Q: What is the target?

A: An ankyrin repeat domain-containing protein from Halonatronomonas betaini, possibly just one domain. The site spans helices and loops, mixing aromatic and charged side chains.

Q: The target sequence is MDAQNINDKTPLIFSARYNDSPEIINTLLDFGADPTIQDRDGMMALDYAEENPDLVETEAYDRLLEETEAAKN

The starting antibody Fv is VH: QVQLQQSGPGLVKPSQTLSLTCGISGDSISKSYYEWNWLRQSPSRGLEWLGRTYYLKRWLNDYAVSMKSRITINPDTSRNQFSLQLNSVTPEDTAVYYCARVERGRGGGPLFALDVWGRGTLVTVSS VL: QSVLTQPPSASGTPGQRVTISCSGSSSVSGFANINWYQQVPGKPPKLLIYYNNKRPSGVSDRFSGSKSGTSASLAISGLQSEDEADYYCEAEDWVYDALVFGGGTKLTVL

The two are predicted to dock like this:
């Protein structure tokens, strides 16, 4: 599920930005969301998550980090 | 107690640039879980969101599509404030302008809502 | 016309319960949480309800919010004369990265 909005944000990016539920991040990754897609500003979901104090210390963040690094080779 | 203090001229001539500033007291503009918004309100269009600025690795902006060609919102971290510039104004830009804060993380306040507002600044664009 | 639709007015007498509706398309109110604001004439809007049904500290429990599908509702119980104000609903439109407001409801207390 990687549909991009008018600013090229994916559901994964939106979830990382707003941290509505860490479980949503895990669900999106389980369904194959691509964590390396960049929005119009060149930002990935991980970039938003790194600056979110409510997410950065969660298991969902660690998973997002791992899958982002793996997908970038 | 967080307060937003707006300043700027209340009268602007058509084709000129509307400039407003919003000062923040009781908190820091640099906290990564806040977004800083400008809005306006008029009898004919009601309450309109204009745009926001927020920090992610660098300062970023989102602007209303209708305003995107004319609007600039800038932070000033050294003065703990943020500004609105709206170019090429017409009388249709006459409104009360507000700045307001959104918390998008768990900073202890209401999440994803405009929880702190400035008192408003009437800007009249007079031909 | 706003993306969020509210009745332009509502009324009640002191002590009554009044509700104000807010409805939108599935792409806005179907997926976004709804916030409510109260605006007394001459003052800025004030956050009343966030995340569909949560009250900020200092807001009376006479105010409550609910959401079902694409429709949201603000309820005011034990209506008082100071509740006479304009009420706005608001949501994030994630397609445009923008906040959108309803047209507002003027509440009159008779």
């Amino acid at each position: 599920m990687d549909a991009q909005n008018i600013n090229d944000k994916t559901p994964l990016i939106f979830s990382a930005r707003y941290n509505d539920s860490p479980e949503i991040i895990n669900t999106l990754l389980d369904f194959g969301a691509d964590p390396t897609i960049q929005d119009r500003d060149g930002m990935m979901a991980l970039d938003y998550a790194e600056e979110n104090p409510d997410l950065v210390e969660t298991e969902a963040y660690d998973r997002l980090l791992e899958e982002t690094e793996a997908a970038k080779n | 107690q967080v307060q937003l203090q707006q300043s700027g001229p209340g009268l602007v001539k058509p084709s000129q640039t509307l400039s407003l500033t919003c000062g923040i007291s009781g908190d820091s503009i640099s906290k990564s879980y806040y977004e800083w918004n400008w809005l306006r309100q008029s009898p004919s269009r009601g309450l309109e969101w204009l745009g926001r600025t927020y920090y992610l690795k660098r300062w970023l902006n989102d602007y209303a599509v209708s305003m995107k060609s004319r609007i600039t919102i800038n932070p000033d971290t050294s003065r703990n404030q943020f500004s609105l510039q709206l170019n090429s104004v017409t009388p249709e830009d006459t409104a009360v302008y507000y700045c307001a804060r959104v918390e998008r993380g768990r900073g202890g306040g209401p999440l994803f809502a405009l929880d702190v507002w400035g008192r408003g600044t009437l800007v009249t664009v007079s031909s | 016309q706003s993306v969020l639709t509210q009745p332009p007015s509502a009324s009640g007498t002191p002590g009554q319960r009044v509700t104000i509706s807010c409805s939108g398309s599935s792409s806005v109110s179907g997926f976004a949480n709804i916030n409510w604001y109260q605006q007394v004439p001459g003052k800025p809007p004030k956050l009343l309800i966030y995340y569909n049904n949560k009250r900020p500290s200092g807001v009376s429990d006479r105010f409550s919010g609910s959401k079902s599908g694409t429709s949201a509702s603000l309820a005011i119980s034990g209506l008082q004369s100071e509740d006479e104000a304009d009420y706005y609903c608001e949501a994030e439109d994630w397609v445009y990265d923008a906040l959108v407001f309803g047209g507002g409801t003027k509440l009159t207390v008779l």

How should I read the results?

A: Every structure and outcome is a prediction, with no measured affinity behind it. Numbering is sequential along each chain. Antibody residues are marked heavy or light; all others are the target's.

Q: The first round tries heavy L56F and R58S with light D97G. What do the originals touch?

A: Heavy Leu56 rests against Met43, Asp47, Tyr48 and Glu51, heavy Arg58 hydrogen-bonds to Asp41's backbone, and light Asp97 bonds to Asn5, Asn7 and Lys9. Predicted binding is much weaker. Phenylalanine keeps leucine's partners, but serine and glycine lose the polar links, the likely cost.

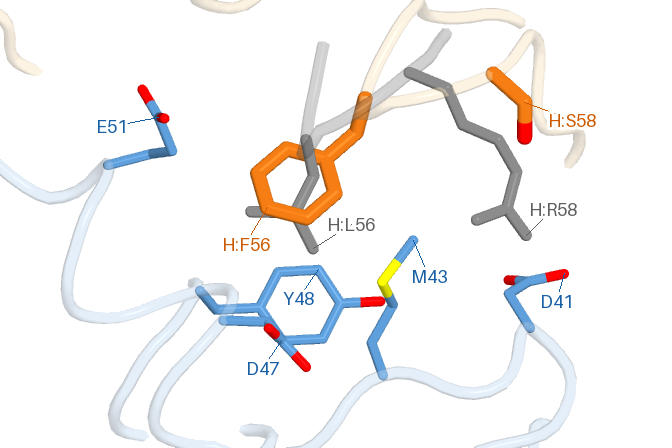
Heavy L56F and R58S near Asp41, Met43 and Tyr48, with old side chains gray, new ones orange and target residues blue. Dashes in these pictures mark polar contacts in a single prediction; only those that persist from model to model count as bonds in the text.

Q: What about heavy R52V, L56R and F112M?

A: Heavy Arg52 hydrogen-bonds to Tyr18, heavy Phe112 leans on that ring, and heavy Leu56 covers the Met43 patch. The calculation disfavors this set. Methionine retains Tyr18, but valine loses it, and the new arginine approaches Arg17, probably adding repulsion.

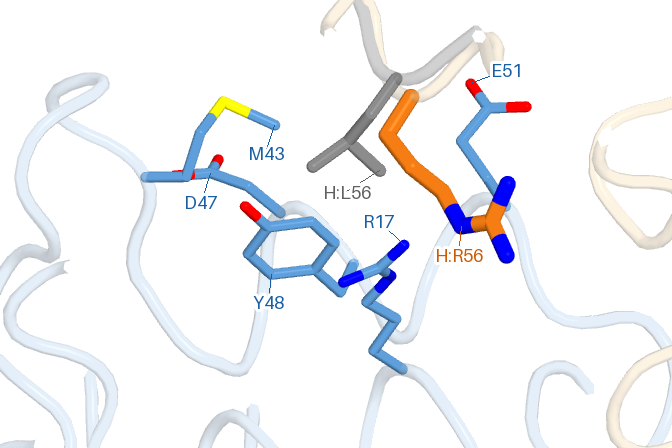
Heavy L56R with Arg17, Met43, Tyr48 and Glu51.

Q: And heavy L111N and F112N with light E92Q?

A: Heavy Leu111 has no lasting partner, heavy Phe112 touches Tyr18, and light Glu92 meets Phe14 and Tyr18. Computed binding goes up, and all three substitutions enter the incumbent, the best design so far. Heavy Asn112 hydrogen-bonds to Tyr18's backbone and light Gln92 also bonds to Tyr18, while heavy Asn111 grazes Asp20 and Asp54. Amides that add bonds while preserving packing plausibly help, though none is tested alone.

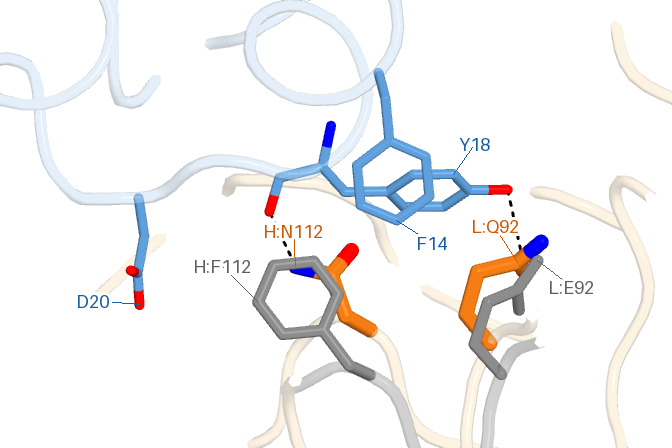
Light E92Q and heavy F112N beside Phe14, Tyr18 and Asp20.

Q: Next come heavy L60P and N112D with light Y96F.

A: Heavy Leu60 contacts Asp41 and Met43, heavy Asn112 holds Tyr18, and light Tyr96 touches Ile6. This variant is predicted to bind far more weakly. Phenylalanine keeps Ile6, but proline loses Met43. Aspartate gives up Tyr18 and sits near Asp20, where like charges probably repel.

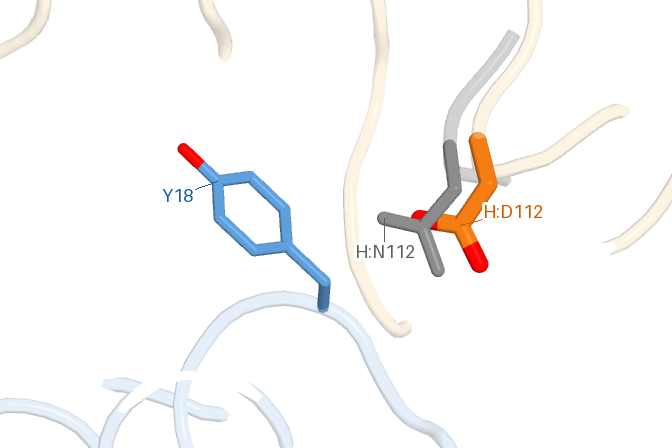
Heavy N112D with Tyr18.

Q: How do heavy R106H and N112T with light Y51R fare?

A: Beforehand, heavy Arg106 lies against Pro53, heavy Asn112 against Tyr18, and light Tyr51 against Asp20. Predicted binding is essentially unchanged, so the incumbent stays. The new arginine forms a salt bridge with Asp20, perhaps offsetting threonine's missing hydrogen bond and histidine's looser contact.

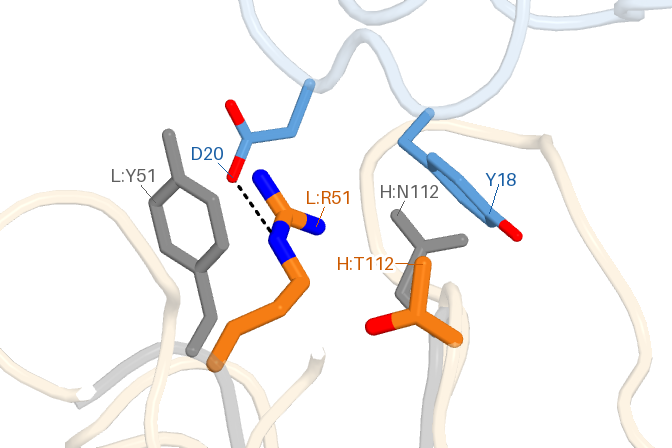
Light Y51R and heavy N112T near Tyr18 and Asp20.

Q: What of heavy N111Y with light Q92E and Y96F?

A: Heavy Asn111 skims Asp20 and Asp54, light Gln92 bonds to Tyr18, and light Tyr96 meets Ile6. Computed binding holds about level, and nothing is adopted. Tyrosine gains a hydrogen bond to Asp20 as glutamate loses one to Tyr18, possibly an even trade. Phenylalanine again retains Ile6.

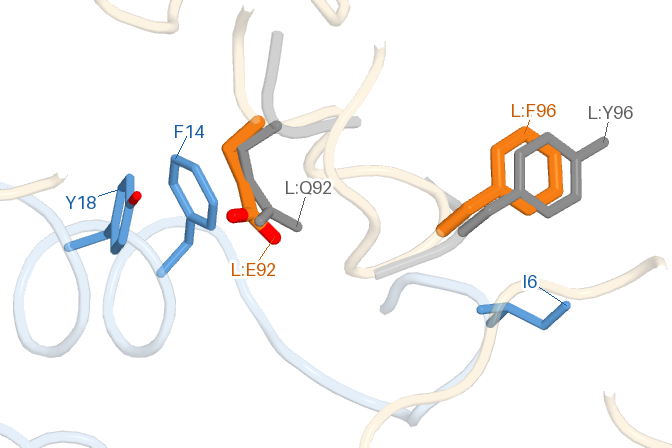
Light Q92E and Y96F with Ile6, Phe14 and Tyr18.

Q: Suppose we take heavy E35I and K57G with light V95I.

A: Heavy Glu35 and heavy Lys57 form salt bridges with Arg17 and Asp47 respectively, and light Val95 bonds to Ile6, backbone to backbone. The design is predicted to bind more weakly. The backbone bond survives, but both bridges vanish, suggesting that charge pairing matters here.

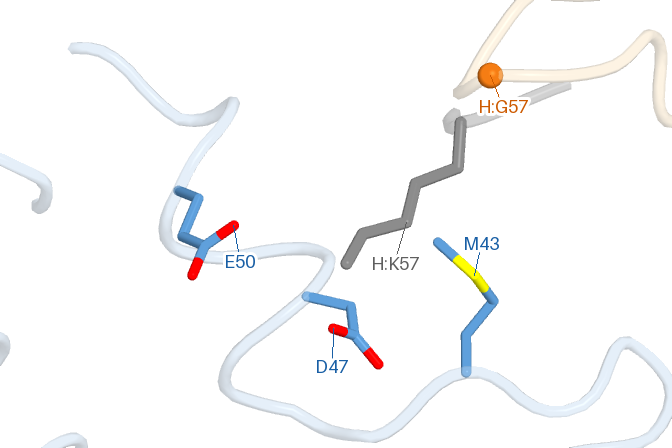
Heavy K57G near Met43, Asp47 and Glu50.

Q: What happens with heavy R104H and G107R plus light W94F?

A: Heavy Arg104 touches Tyr18 and the similarly charged Arg17, and heavy Gly107's backbone bonds to Asp54. Light Trp94 contacts Asn5, Pro11 and Phe14. Predicted binding is stronger, making this the incumbent. Histidine keeps both partners, apparently without the repulsion, and the smaller phenylalanine additionally reaches Lys9 and Thr10. Either could contribute; heavy Arg107 finds no stable partner.

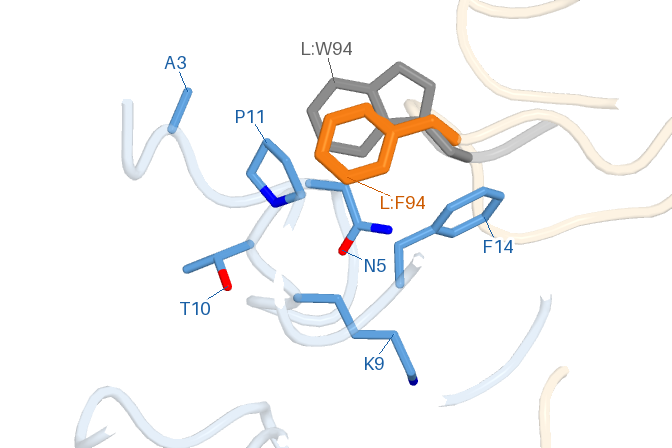
Light W94F among Asn5, Lys9, Thr10, Pro11 and Phe14.

Q: Then heavy S32N and Y54K with light F31Q?

A: Heavy Ser32 hydrogen-bonds to Glu51, heavy Tyr54 lies on Arg17, and light Phe31 covers Pro11 and Phe14. Computed binding goes down sharply. Asparagine preserves the bond, but lysine only brushes Arg17 and glutamine loses its nonpolar partners. Removing both rings probably explains much of the drop.

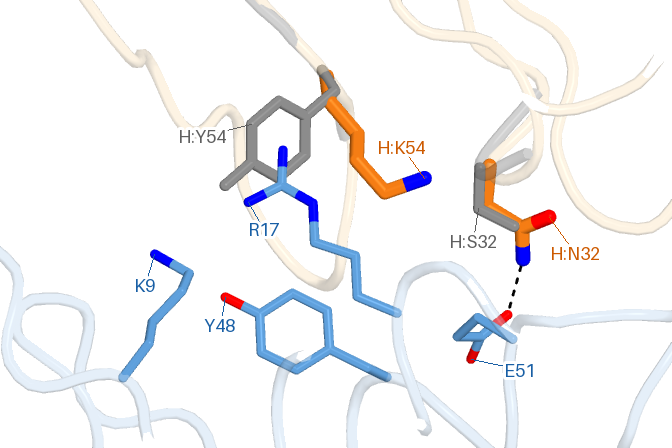
Heavy S32N and Y54K with Arg17, Tyr48 and Glu51.

Q: How about heavy H104G and R106V with light F94L?

A: Heavy His104 rests on Arg17 and Tyr18, heavy Arg106 grazes Asp54, and light Phe94 spans Asn5 to Phe14. These substitutions are disfavored by the calculation. Glycine abandons histidine's partners, while leucine picks up Tyr18 but loses Lys9, Thr10 and Pro11. Reduced packing seems responsible, since valine changes little.

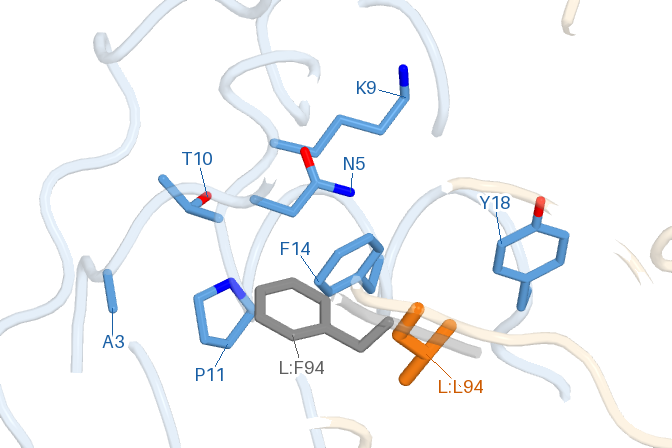
Light F94L with Lys9, Pro11, Phe14 and Tyr18.

Q: Consider heavy R52W, L56M and K57L.

A: Heavy Arg52 bonds to Tyr18, heavy Leu56 covers the Met43 patch, and heavy Lys57 now pairs with both Asp47 and Glu50. Predicted binding is weaker. Tryptophan touches Tyr18 without bonding, methionine shifts toward Arg17, and leucine keeps only Met43. Nonpolar contact seems a poor replacement for those polar links.

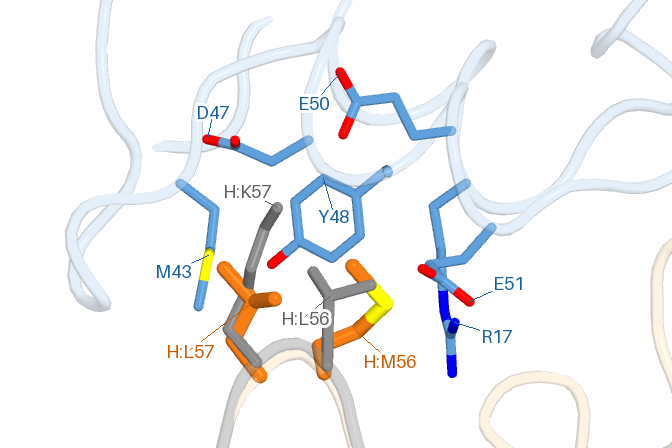
Heavy L56M and K57L near Arg17, Met43, Asp47 and Glu50.

Q: And heavy Y33S and K57G with light V95I?

A: Heavy Tyr33 sits on Pro53, heavy Lys57 engages Met43, Asp47 and Glu50, and light Val95 bonds to Ile6. Computed binding goes down. Isoleucine maintains the backbone bond, but serine and glycine lose their contacts, presumably being too short.

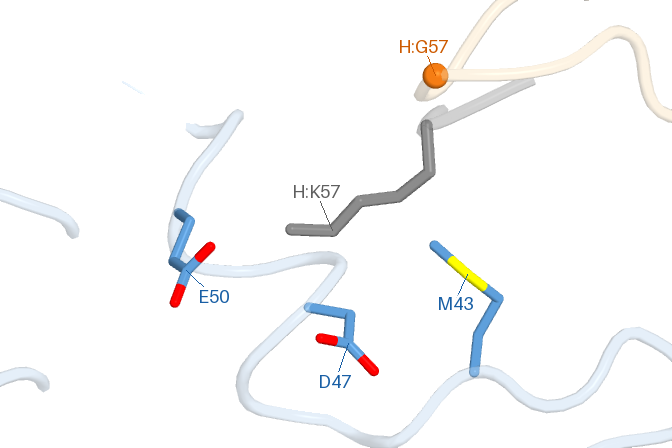
Heavy K57G with Met43, Asp47 and Glu50.

Q: What do heavy S32I, R52Y and G105K do?

A: Heavy Ser32 bonds to Glu51, heavy Arg52 bonds to Tyr18, and heavy Gly105 skims Pro53 and Asp54. The variant is predicted to bind more weakly. Tyrosine bonds to both Arg17 and Tyr18, yet heavy Glu35 and heavy His104 lose Tyr18, possibly through crowding. Isoleucine cannot replace serine's bond, and lysine adds no firm contact.

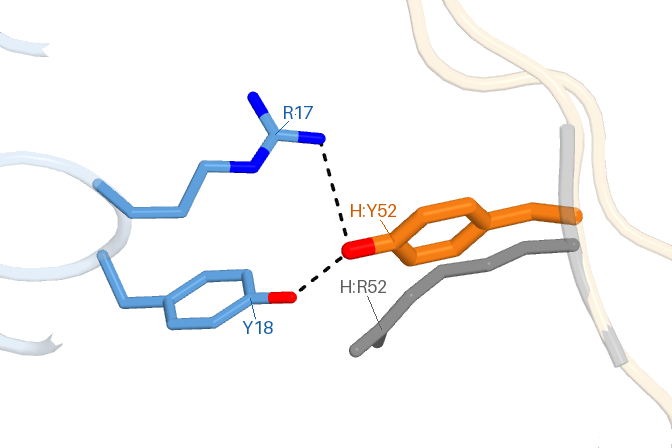
Heavy R52Y beside Arg17 and Tyr18.

Q: Take heavy E35Q and L60R with light V95Y.

A: Heavy Glu35 holds Arg17 and Tyr18, heavy Leu60 touches Asp41, and light Val95 bonds to Ile6. The calculation disfavors the combination. Arginine gains Met43 and a salt bridge to Asp41, and tyrosine keeps the backbone bond. Neutral glutamine, however, scarcely contacts Arg17 or Tyr18, which may outweigh those gains.

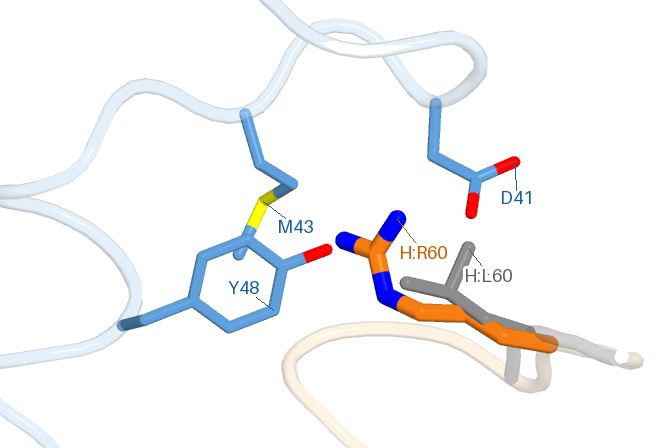
Heavy L60R near Asp41, Met43 and Tyr48.

Q: What about heavy S32D, R58T and L60F?

A: Heavy Ser32 bonds to Glu51, while heavy Arg58 and heavy Leu60 engage Asp41. Predicted binding is weaker. Phenylalanine keeps Asp41, but the other two disengage: aspartate is probably repelled by Glu51, and threonine seems too short.

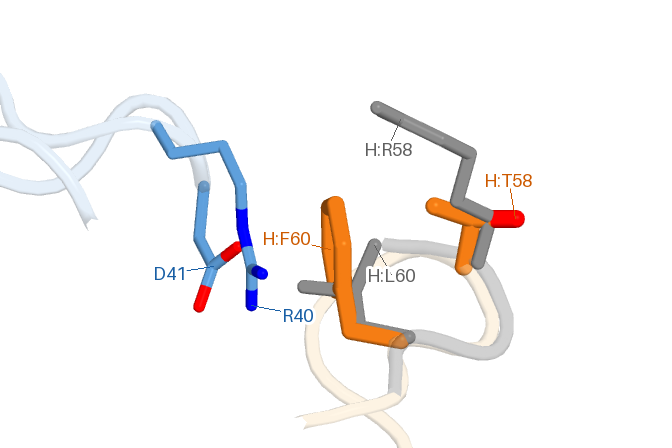
Heavy L60F and R58T with Arg40 and Asp41, the old binder overlaid on the new pose.

Q: Which design is best overall?

A: The one carrying heavy R104H, G107R, L111N and F112N with light E92Q and W94F. It is predicted to bind much more tightly than the start, with a confidently modelled interface.

Its sequence is VH: QVQLQQSGPGLVKPSQTLSLTCGISGDSISKSYYEWNWLRQSPSRGLEWLGRTYYLKRWLNDYAVSMKSRITINPDTSRNQFSLQLNSVTPEDTAVYYCARVEHGRRGGPNNALDVWGRGTLVTVSS VL: QSVLTQPPSASGTPGQRVTISCSGSSSVSGFANINWYQQVPGKPPKLLIYYNNKRPSGVSDRFSGSKSGTSASLAISGLQSEDEADYYCEAQDFVYDALVFGGGTKLTVL

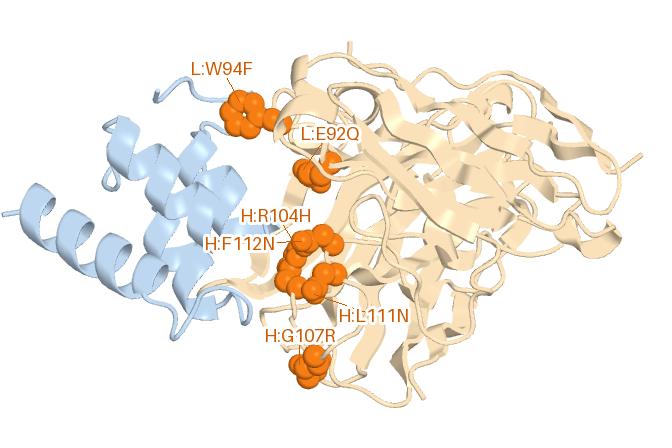
The final complex, target pale blue and binder pale orange, with side chains that differ from the start as orange spheres.

Q: What does this target want from a binder?

A: Since substitutions come in groups, single-position preferences are inferences. Around Arg17 and Tyr18, the predictions favor an acid at heavy 35, arginine at heavy 52, rings at heavy 54 and 104, and neutral polar groups at heavy 112. Pro11 and Phe14 suit phenylalanines at light 31 and 94, and Lys9 suits aspartate at light 97. The acidic stretch from Asp41 to Glu51 suits serine at heavy 32, leucine at heavy 56 and long basic side chains at heavy 57 and 58.

The predictions argue against placing acids beside Asp20 or Glu51, adding positive charge beside Arg17, and stripping away the rings and salt bridges that carry the interface.